Reshaping an antibody against an Erysipelotrichaceae thioesterase

The starting design is an antibody Fv set against a thioesterase family protein from Erysipelotrichaceae, or possibly one domain of it. All structures and effects on binding described here come from computer prediction, with nothing measured at the bench. Residues are numbered sequentially along each chain, not by an antibody convention.

Target sequence: MELYSVIYRTVEAENLAMVMKSGDLPVLATPQMIAWMEEASCKIAQTKEGYNTVGISMNVSHDAPSPLHARIRIVSHLLEVQGKIYTFEVSAYCGDTCIGKGVHKRAAVNRERFMAKLN

Starting design: VH: EVQLVESGAEVVKPGASVKMSCKASGYTFTDYFMHWIKQTPGQGLEWIGAIKPGADIFSYTQKFKVKATLTSDKSSSTAYMQLSSLTSEDSAVYFCARLFEGDKTDGDYWGQGTSVTVSS VL: DIVMTQSPASLTVSLGQRATISCRASKSVIYLDENELHWYQQRPGQPPKLLIYLASKLASGVPARFNGSGSGTDFTLNIHPVEEEDAATYYCQHAHLLDYTFGSGTKLEIK

Here is the predicted structure of the unmutated complex.
């Protein structure tokens, strides 16, 4: 299975660790990079009518900092689907440098049943 | 009405590459995957892969991931497939198609097919 | 990888009779309680056309003489009564998460 999603994002002020309160420096926040990895994964987390996927784990490293206005390329690769569990390999790049990578898992859920549990 | 018009027949030599096109009309090009299917006499239909224009989402079968490259041009509503390092095994008719996607579509639409002949 | 095996490879049926075509998947095609198995018809000189989706549902404009059945790994396409325009090759297909596999094909001839 060679299913991939690629998205591009530019580091803006709202994405900086100091602004997101995830650190004290003006560099891309780790949770923001992770959010982009999840976004890319959602694009290839195909299900059926009446179903959605929900994130259940994210195990990644943030291996290099990125400054304001850096252009980030995020790649998600669907590795396998076992039952309702989707496993993705996620990575992010600034130019040729891999700035982060890891594994993300999502579960397919019935939308109506899932939301009903919150009431 | 939905139409998929493919480029014309190709006769090429072994080791060369070929790039064929599929021009779409009658629907929003970026809303649907464009699929490519190989047909050889006696071997039937083989799915090669698909691309969703504008979203940079793509899938290939393992067999074709090195052989085929899928691209698209949103401004011309045209999908492309390039086949590399051609051999006689690559001689076939190649279809582009917008396949059934559940509640998003009311059917499938196919191009007329592009014949590729690899001859020494 | 899933393998889709059809039988017979070809058959000849008299006008007005029943044609029965089988498709076997190497593993279950059930995903989220649905059989992700489809049938295509390809008449000579034409591209394929969707005939049956999700094992048993008729595609738009397909006459009721076409009937799909089965679940899991074993599926059947029935055509009754067979008409002249049904002379074609029929393919089953598994489609899962943008990973598509066609069956080996069955050629139907009318005598």
């Amino acid at each position: 299975m060679e299913l991939y999603s690629v998205i591009y994002r530019t580091v803006e002020a709202e994405n900086l660790a100091m602004v997101m309160k995830s650190g004290d420096l003006p560099v891309l926040a780790t949770p923001q990079m992770i959010a982009w990895m999840e976004e890319a994964s959602c694009k290839i987390a195909q299900t059926k009518e009446g179903y959605n996927t929900v994130g259940i784990s994210m195990n990644v490293s943030h291996d290099a900092p990125s400054p304001l206005h850096a252009r980030i390329r995020i790649v998600s690769h669907l590795l396998e689907v076992q039952g309702k569990i989707y496993t993705f390999e996620v990575s992010a790049y600034c130019g040729d440098t891999c700035i982060g990578k890891g594994v993300h898992k999502r579960a397919a859920v019935n939308r109506e049943r899932f939301m009903a549990k919150l009431n | 009405e939905v139409q998929l018009v493919e480029s014309g027949a190709e006769v090429v030599k072994p080791g060369a590459s070929v790039k064929m096109s599929c021009k779409a009309s009658g629907y929003t090009f970026t809303d649907y995957f464009m699929h490519w299917i190989k047909q050889t006499p006696g071997q039937g239909l083989e799915w090669i892969g698909a691309i969703k224009p504008g979203a940079d989402i793509f899938s290939y079968t393992q067999k074709f991931k090195v052989k085929a490259t899928l691209t698209s041009d949103k401004s011309s509503s045209t999908a492309y497939m390039q086949l590399s390092s051609l051999t006689s095994e690559d001689s076939a008719v190649y279809f582009c198609a917008r396949l059934f996607e559940g509640d998003k579509t009311d059917g499938d639409y196919w191009g007329q097919g592009t014949s590729v002949t690899v001859s020494s | 990888d899933i393998v889709m095996t059809q039988s017979p490879a070809s058959l000849t049926v008299s006008l007005g009779q029943r044609a029965t075509i089988s498709c076997r998947a190497s593993k279950s095609v059930i995903y989220l309680d649905e059989n992700e198995l489809h049938w295509y018809q390809q008449r000579p000189g034409q591209p394929p056309k969707l005939l049956i989706y999700l094992a048993s549902k008729l595609a738009s404009g397909v006459p009721a003489r076409f009937n799909g059945s089965g679940s899991g790994t074993d599926f059947t396409l029935n055509i009754h009564p067979v008409e002249e325009e049904d002379a074609a090759t029929y393919y089953c297909q598994h489609a899962h998460l943008l990973d598509y596999t066609f069956g080996s094909g069955t050629k139907l001839e009318i005598k």

The heavy chain's CDR-H2 loop runs alongside a target strand, with heavy Asp56 and Phe58 making backbone hydrogen bonds to target Val6 and Tyr4. Heavy Ile57 rests against the target helix at Lys43 and Ile44, and heavy Lys65 forms a salt bridge with target Glu2. The light chain's CDR-L1 gathers around target Lys48 and reaches Val81 and Tyr86, while CDR-L3 covers the area around target Gln46. Each variant is compared with the parent, the best design so far.

1. What does light L97Y, in CDR-L3, do to the design? Predicted affinity falls. Leu97 lies against target Met1, Gln46, Val81 and Tyr86, whereas the tyrosine variant has no reliable modelled position on the target. A rigid aromatic ring may be too much for this partly hydrophobic spot. The starting design remains the parent.

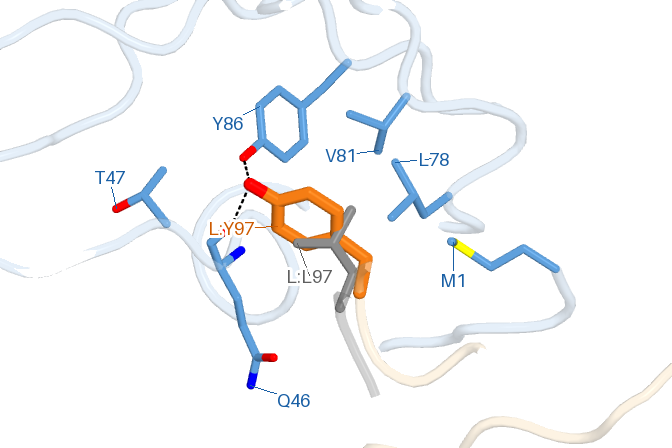
Light L97Y near target Met1, Gln46, Val81 and Tyr86, with the old side chain gray, the new one orange and target residues blue. Only one of the repeated predictions is pictured each time, with dashes for its possible hydrogen bonds; the text follows the consensus of the predictions, so the two can differ.

2. How does light D99S, further along that loop, compare? The prediction is essentially unchanged, and the parent stays. Neither aspartate nor serine touches the target consistently, so this negative charge seems to matter little.

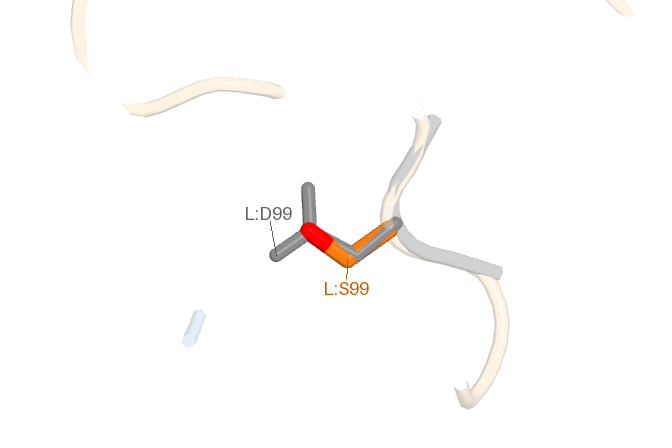
Light D99S, with no target residue close enough to be drawn.

3. What follows from heavy D56G, in CDR-H2? The variant comes out ahead in the prediction and becomes the parent. Glycine no longer leans on target Val6 as aspartate does, but the backbone hydrogen bond survives. Elsewhere, light Leu98 loses touch with target Gln46. The gain may come from removing a charge beside a hydrophobic residue, or from letting the loop bend more comfortably along the strand.

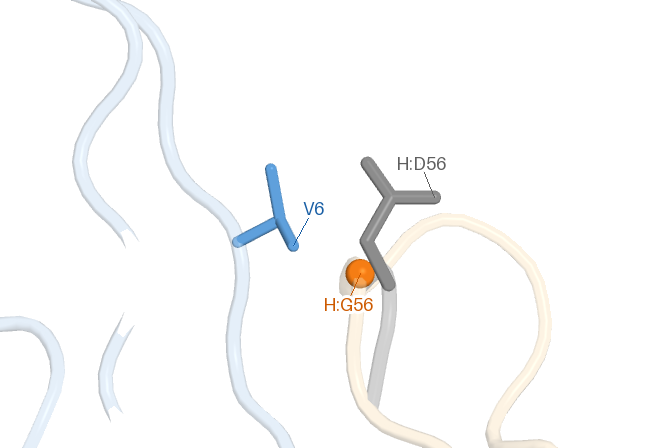
Heavy D56G beside target Val6.

4. How does heavy D103Y, in CDR-H3, fare together with light L97Y? The pair is predicted to bind far worse and is dropped. In the parent, heavy Asp103 has no stable contact, while light Leu97 occupies its patch by target Val81 and Tyr86. The variant cannot be placed with confidence. L97Y is already unfavorable alone, though on a different parent, so the share due to D103Y is uncertain.

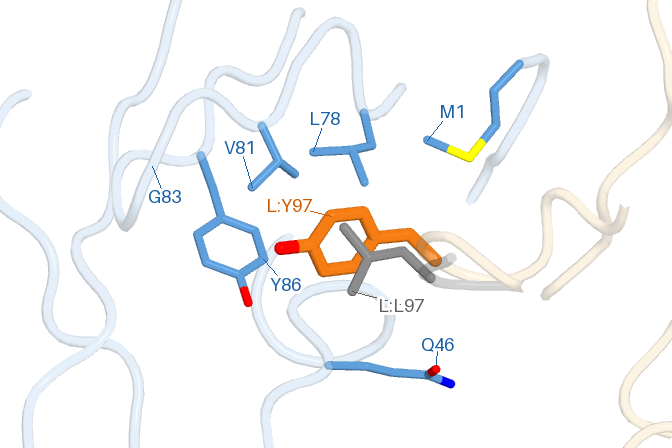
Light L97Y near target Met1, Gln46, Val81 and Tyr86.

5. And light L97Y combined with light D99S? This variant scores below the parent in the prediction and is set aside. Tyr97 keeps leucine's neighbors and adds a hydrogen bond to target Tyr86, while Ser99 stays clear of the target. However, light Tyr31 loses its contact with target Val81. Since D99S alone is neutral, the tyrosine is the likelier cause, perhaps by crowding the adjacent loop.

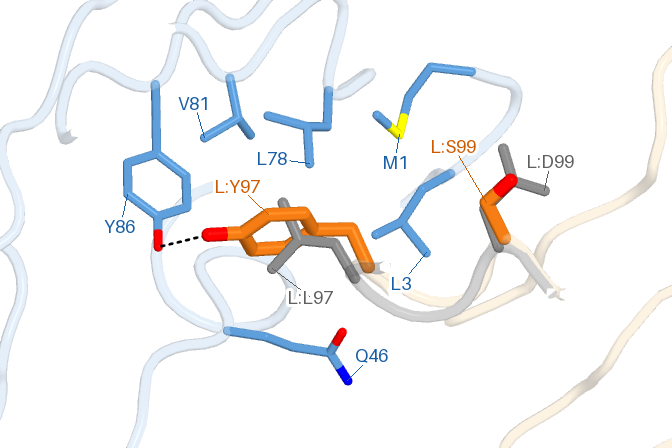
Light L97Y and D99S, with target Met1, Gln46, Val81 and Tyr86.

6. What happens in CDR-L1 with light Y31G and L32Y? Predicted affinity falls steeply, so neither is kept. In the parent, Tyr31 touches target Val81 and hydrogen-bonds to Tyr86, and Leu32 nestles among target Lys48, Tyr51 and Lys84. No trustworthy arrangement emerges for the variant. Removing one ring and adding another next door plausibly upsets the fit, but the two effects cannot be separated.

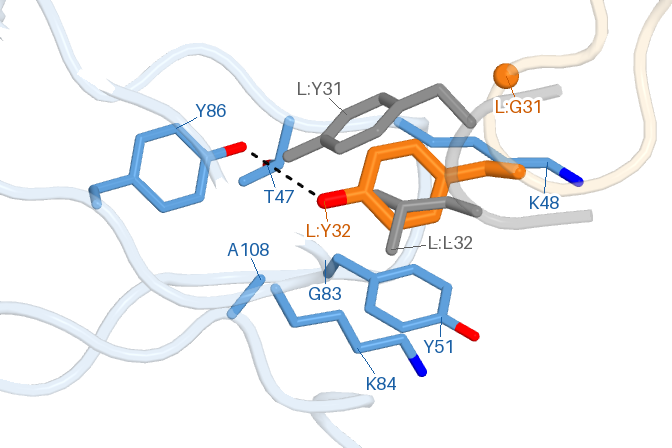
Light Y31G and L32Y among target Lys48, Tyr51, Lys84 and Tyr86.

7. Where do light E36Y, in CDR-L1, and light L97S take the design? The combination is computed to be favorable, and both replacements are carried forward. Glu36 gives up its salt bridge with target Lys48, and Tyr36 only grazes Gln46, Thr47 and Lys48. Ser97 trades leucine's hydrophobic contacts for a hydrogen bond to target Gln46 that involves the backbone. Light Leu32 gains a backbone hydrogen bond with target Lys48 and reaches Ala108, and heavy Ile57 meets target Ser5, although light Tyr31 loses its bond to Tyr86. A smaller residue at 97 may let the loops settle more closely, but neither replacement can claim the gain alone.

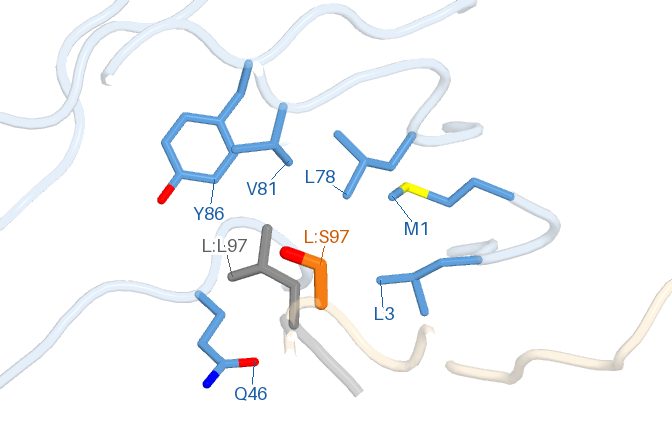
Light L97S near target Met1, Gln46, Val81 and Tyr86.

8. What comes of heavy G102Y, in CDR-H3, with light Y31H? Predicted affinity rises, making this the new parent. Heavy Gly102 merely brushes target Gln46, whereas Tyr102 lies against Lys48 and Glu49, whose side chains offer a ring some carbon to rest on. Light His31 keeps tyrosine's contact with target Val81 and hydrogen-bonds to Tyr86 and the backbone of Gly83. Its compact ring can both donate and accept hydrogen bonds, which seems to suit this spot. Either replacement, or both, could explain the improvement.

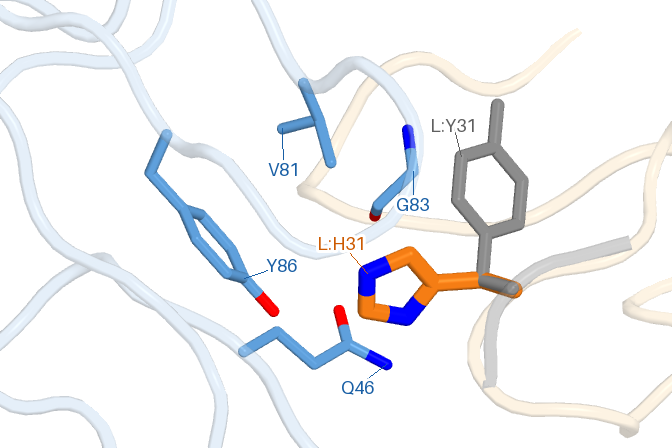
Light Y31H beside target Val81, Gly83 and Tyr86.

9. What is the effect of heavy I57Y, in CDR-H2? The variant comes out far behind in the prediction and is discarded. Ile57 fits against target Lys43 and Ile44, but with tyrosine the model finds no dependable way to seat the antibody. The space between helix and strand probably suits a compact, branched hydrophobic group better than a long polar ring.

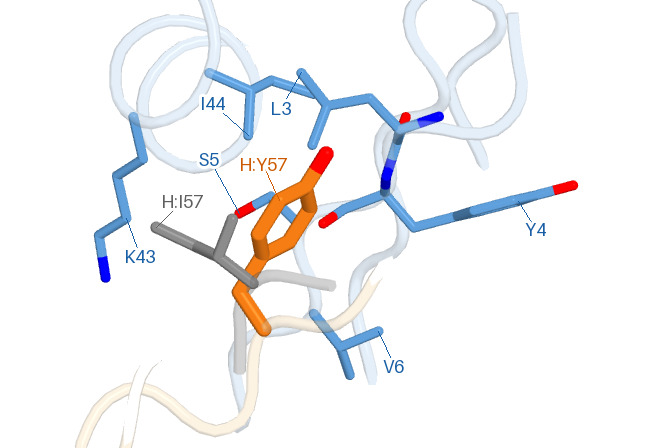
Heavy I57Y, laid onto the parent's pose, near target Tyr4, Val6, Lys43 and Ile44.

10. What about heavy S59R together with heavy Y102E? The pair is computed to be strongly unfavorable, and the parent stands. Ser59 sits against target Leu3, and Tyr102 against Lys48 and Glu49; the variant's placement is uncertain. Arginine may be too long and charged beside leucine, while glutamate removes the ring and could repel Glu49. Either could be responsible.

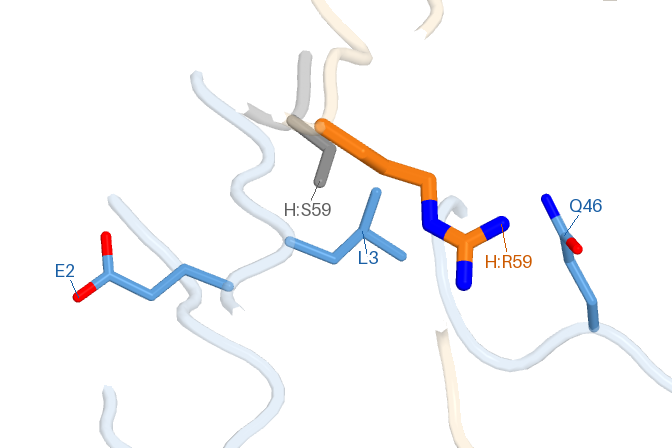
Heavy S59R near target Glu2, Leu3 and Gln46.

11. How does heavy F58W perform alongside light S97L? The variant is predicted to bind worse and is not retained. Trp58 preserves phenylalanine's backbone bond and its contacts with target Tyr4 and Val6, adding Ser5, and heavy Ala55 gains a backbone hydrogen bond with target Lys43. Leu97 again fills the hydrophobic patch but loses serine's bond to Gln46. Meanwhile, light His31 loses its hydrogen bonds and heavy Tyr102 leaves target Glu49. The added bulk, at either position, may cost more in polar contacts than it returns.

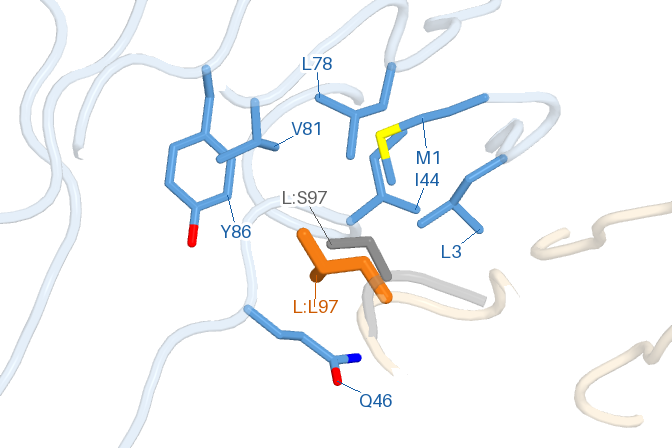
Light S97L among target Met1, Gln46, Leu78, Val81 and Tyr86.

12. What does light L32F bring to CDR-L1? It scores far below the parent in the prediction and is dropped. Like leucine, phenylalanine touches target Thr47, Lys48, Tyr51, Lys84 and Ala108 and makes the backbone bond with Lys48, so its own contacts do not explain the fall. Heavy Tyr60 even gains a backbone bond with target Glu2. But light His31 loses its bonds to target Gly83 and Tyr86, and heavy Tyr102 parts from Glu49, suggesting that the larger ring displaces its surroundings.

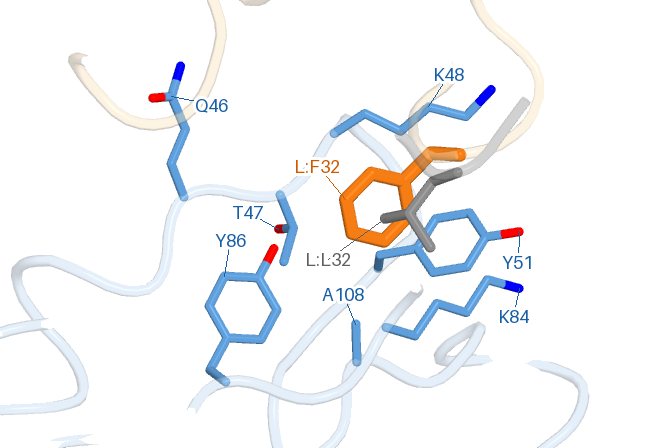
Light L32F among target Thr47, Lys48, Tyr51, Lys84 and Ala108.

13. How do heavy I57L and F58Y work out in CDR-H2? Predicted affinity drops sharply, and the parent is unchanged. Ile57 meets the target helix and Phe58 pairs with the strand at Tyr4, but the variant yields no convincing complex. Moving a branch point and adding a hydroxyl are modest changes, so this segment appears sensitive to exact shape, though which change matters is unresolved.

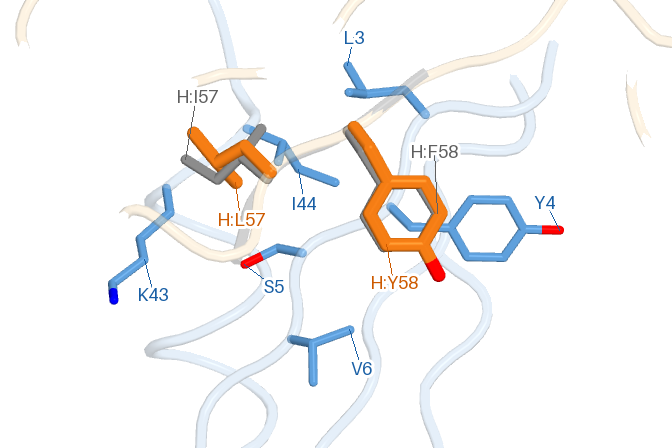
Heavy I57L and F58Y near target Tyr4, Val6, Lys43 and Ile44.

14. What results from light D33S with light S97R? The variant is predicted to bind much worse and is set aside. Asp33 only skims target Lys48, and Ser97 bonds to Gln46; after the replacements, the model cannot settle on a position. Arginine may overfill site 97, and losing a negative charge near Lys48 could also contribute.

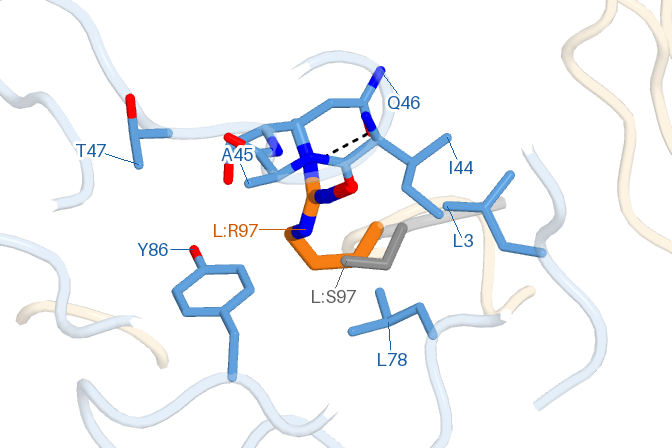
Light S97R near target Leu3, Gln46, Leu78 and Tyr86.

15. How does heavy D103Y fare with light S97Y? The pair comes out far behind in the prediction, and neither is kept. In this parent, Asp103 touches target Glu49 and hydrogen-bonds to its backbone despite their like charges, while Ser97 bonds to Gln46. The variant has no reliable placement. Bulk at 97 is again a suspect, but losing the aspartate's bond may matter too.

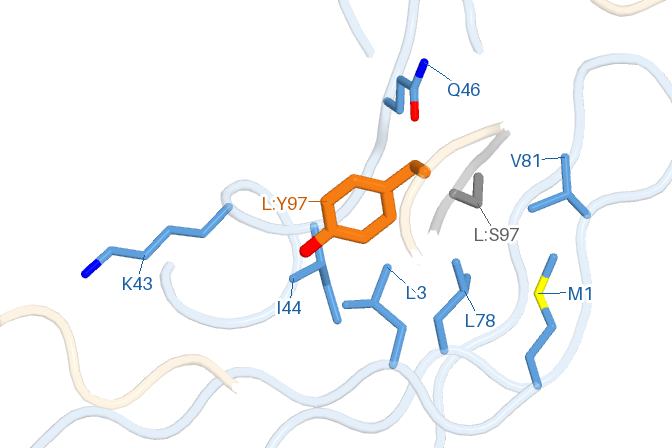
Light S97Y, laid onto the parent's pose, near target Met1, Gln46, Leu78 and Val81.

The best design overall is variant 8, carrying heavy D56G and G102Y with light Y31H, E36Y and L97S. It is predicted to bind far better than the start, although its modelled interface is only moderately confident.

Final design: VH: EVQLVESGAEVVKPGASVKMSCKASGYTFTDYFMHWIKQTPGQGLEWIGAIKPGAGIFSYTQKFKVKATLTSDKSSSTAYMQLSSLTSEDSAVYFCARLFEYDKTDGDYWGQGTSVTVSS VL: DIVMTQSPASLTVSLGQRATISCRASKSVIHLDENYLHWYQQRPGQPPKLLIYLASKLASGVPARFNGSGSGTDFTLNIHPVEEEDAATYYCQHAHSLDYTFGSGTKLEIK

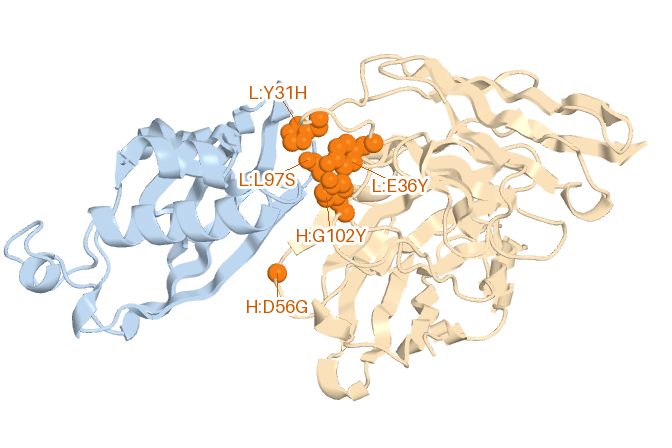
The final complex, with the target pale blue, the binder pale orange and side chains that differ from the start as orange spheres.

What, then, does this target want? Along its strand at Tyr4 and Val6, the predictions favor backbone pairing, with glycine at heavy 56 and phenylalanine at heavy 58. Isoleucine at heavy 57 meets the helix, a small serine at heavy 59 lies by target Leu3, and heavy Lys65 complements target Glu2. Around target Lys48 and Glu49, they favor leucine at light 32, with tyrosine at heavy 102 and aspartate at heavy 103. A compact hydrogen-bonding histidine at light 31 suits target Gly83 and Tyr86, and a small serine at light 97 suits Gln46. The support for heavy 102 and light 31, 36 and 97 rests on paired changes for the residues finally kept. The clearest things to avoid are aromatic rings at heavy 57, light 32 and light 97, and more generally any added bulk that gains local contact while breaking neighboring hydrogen bonds.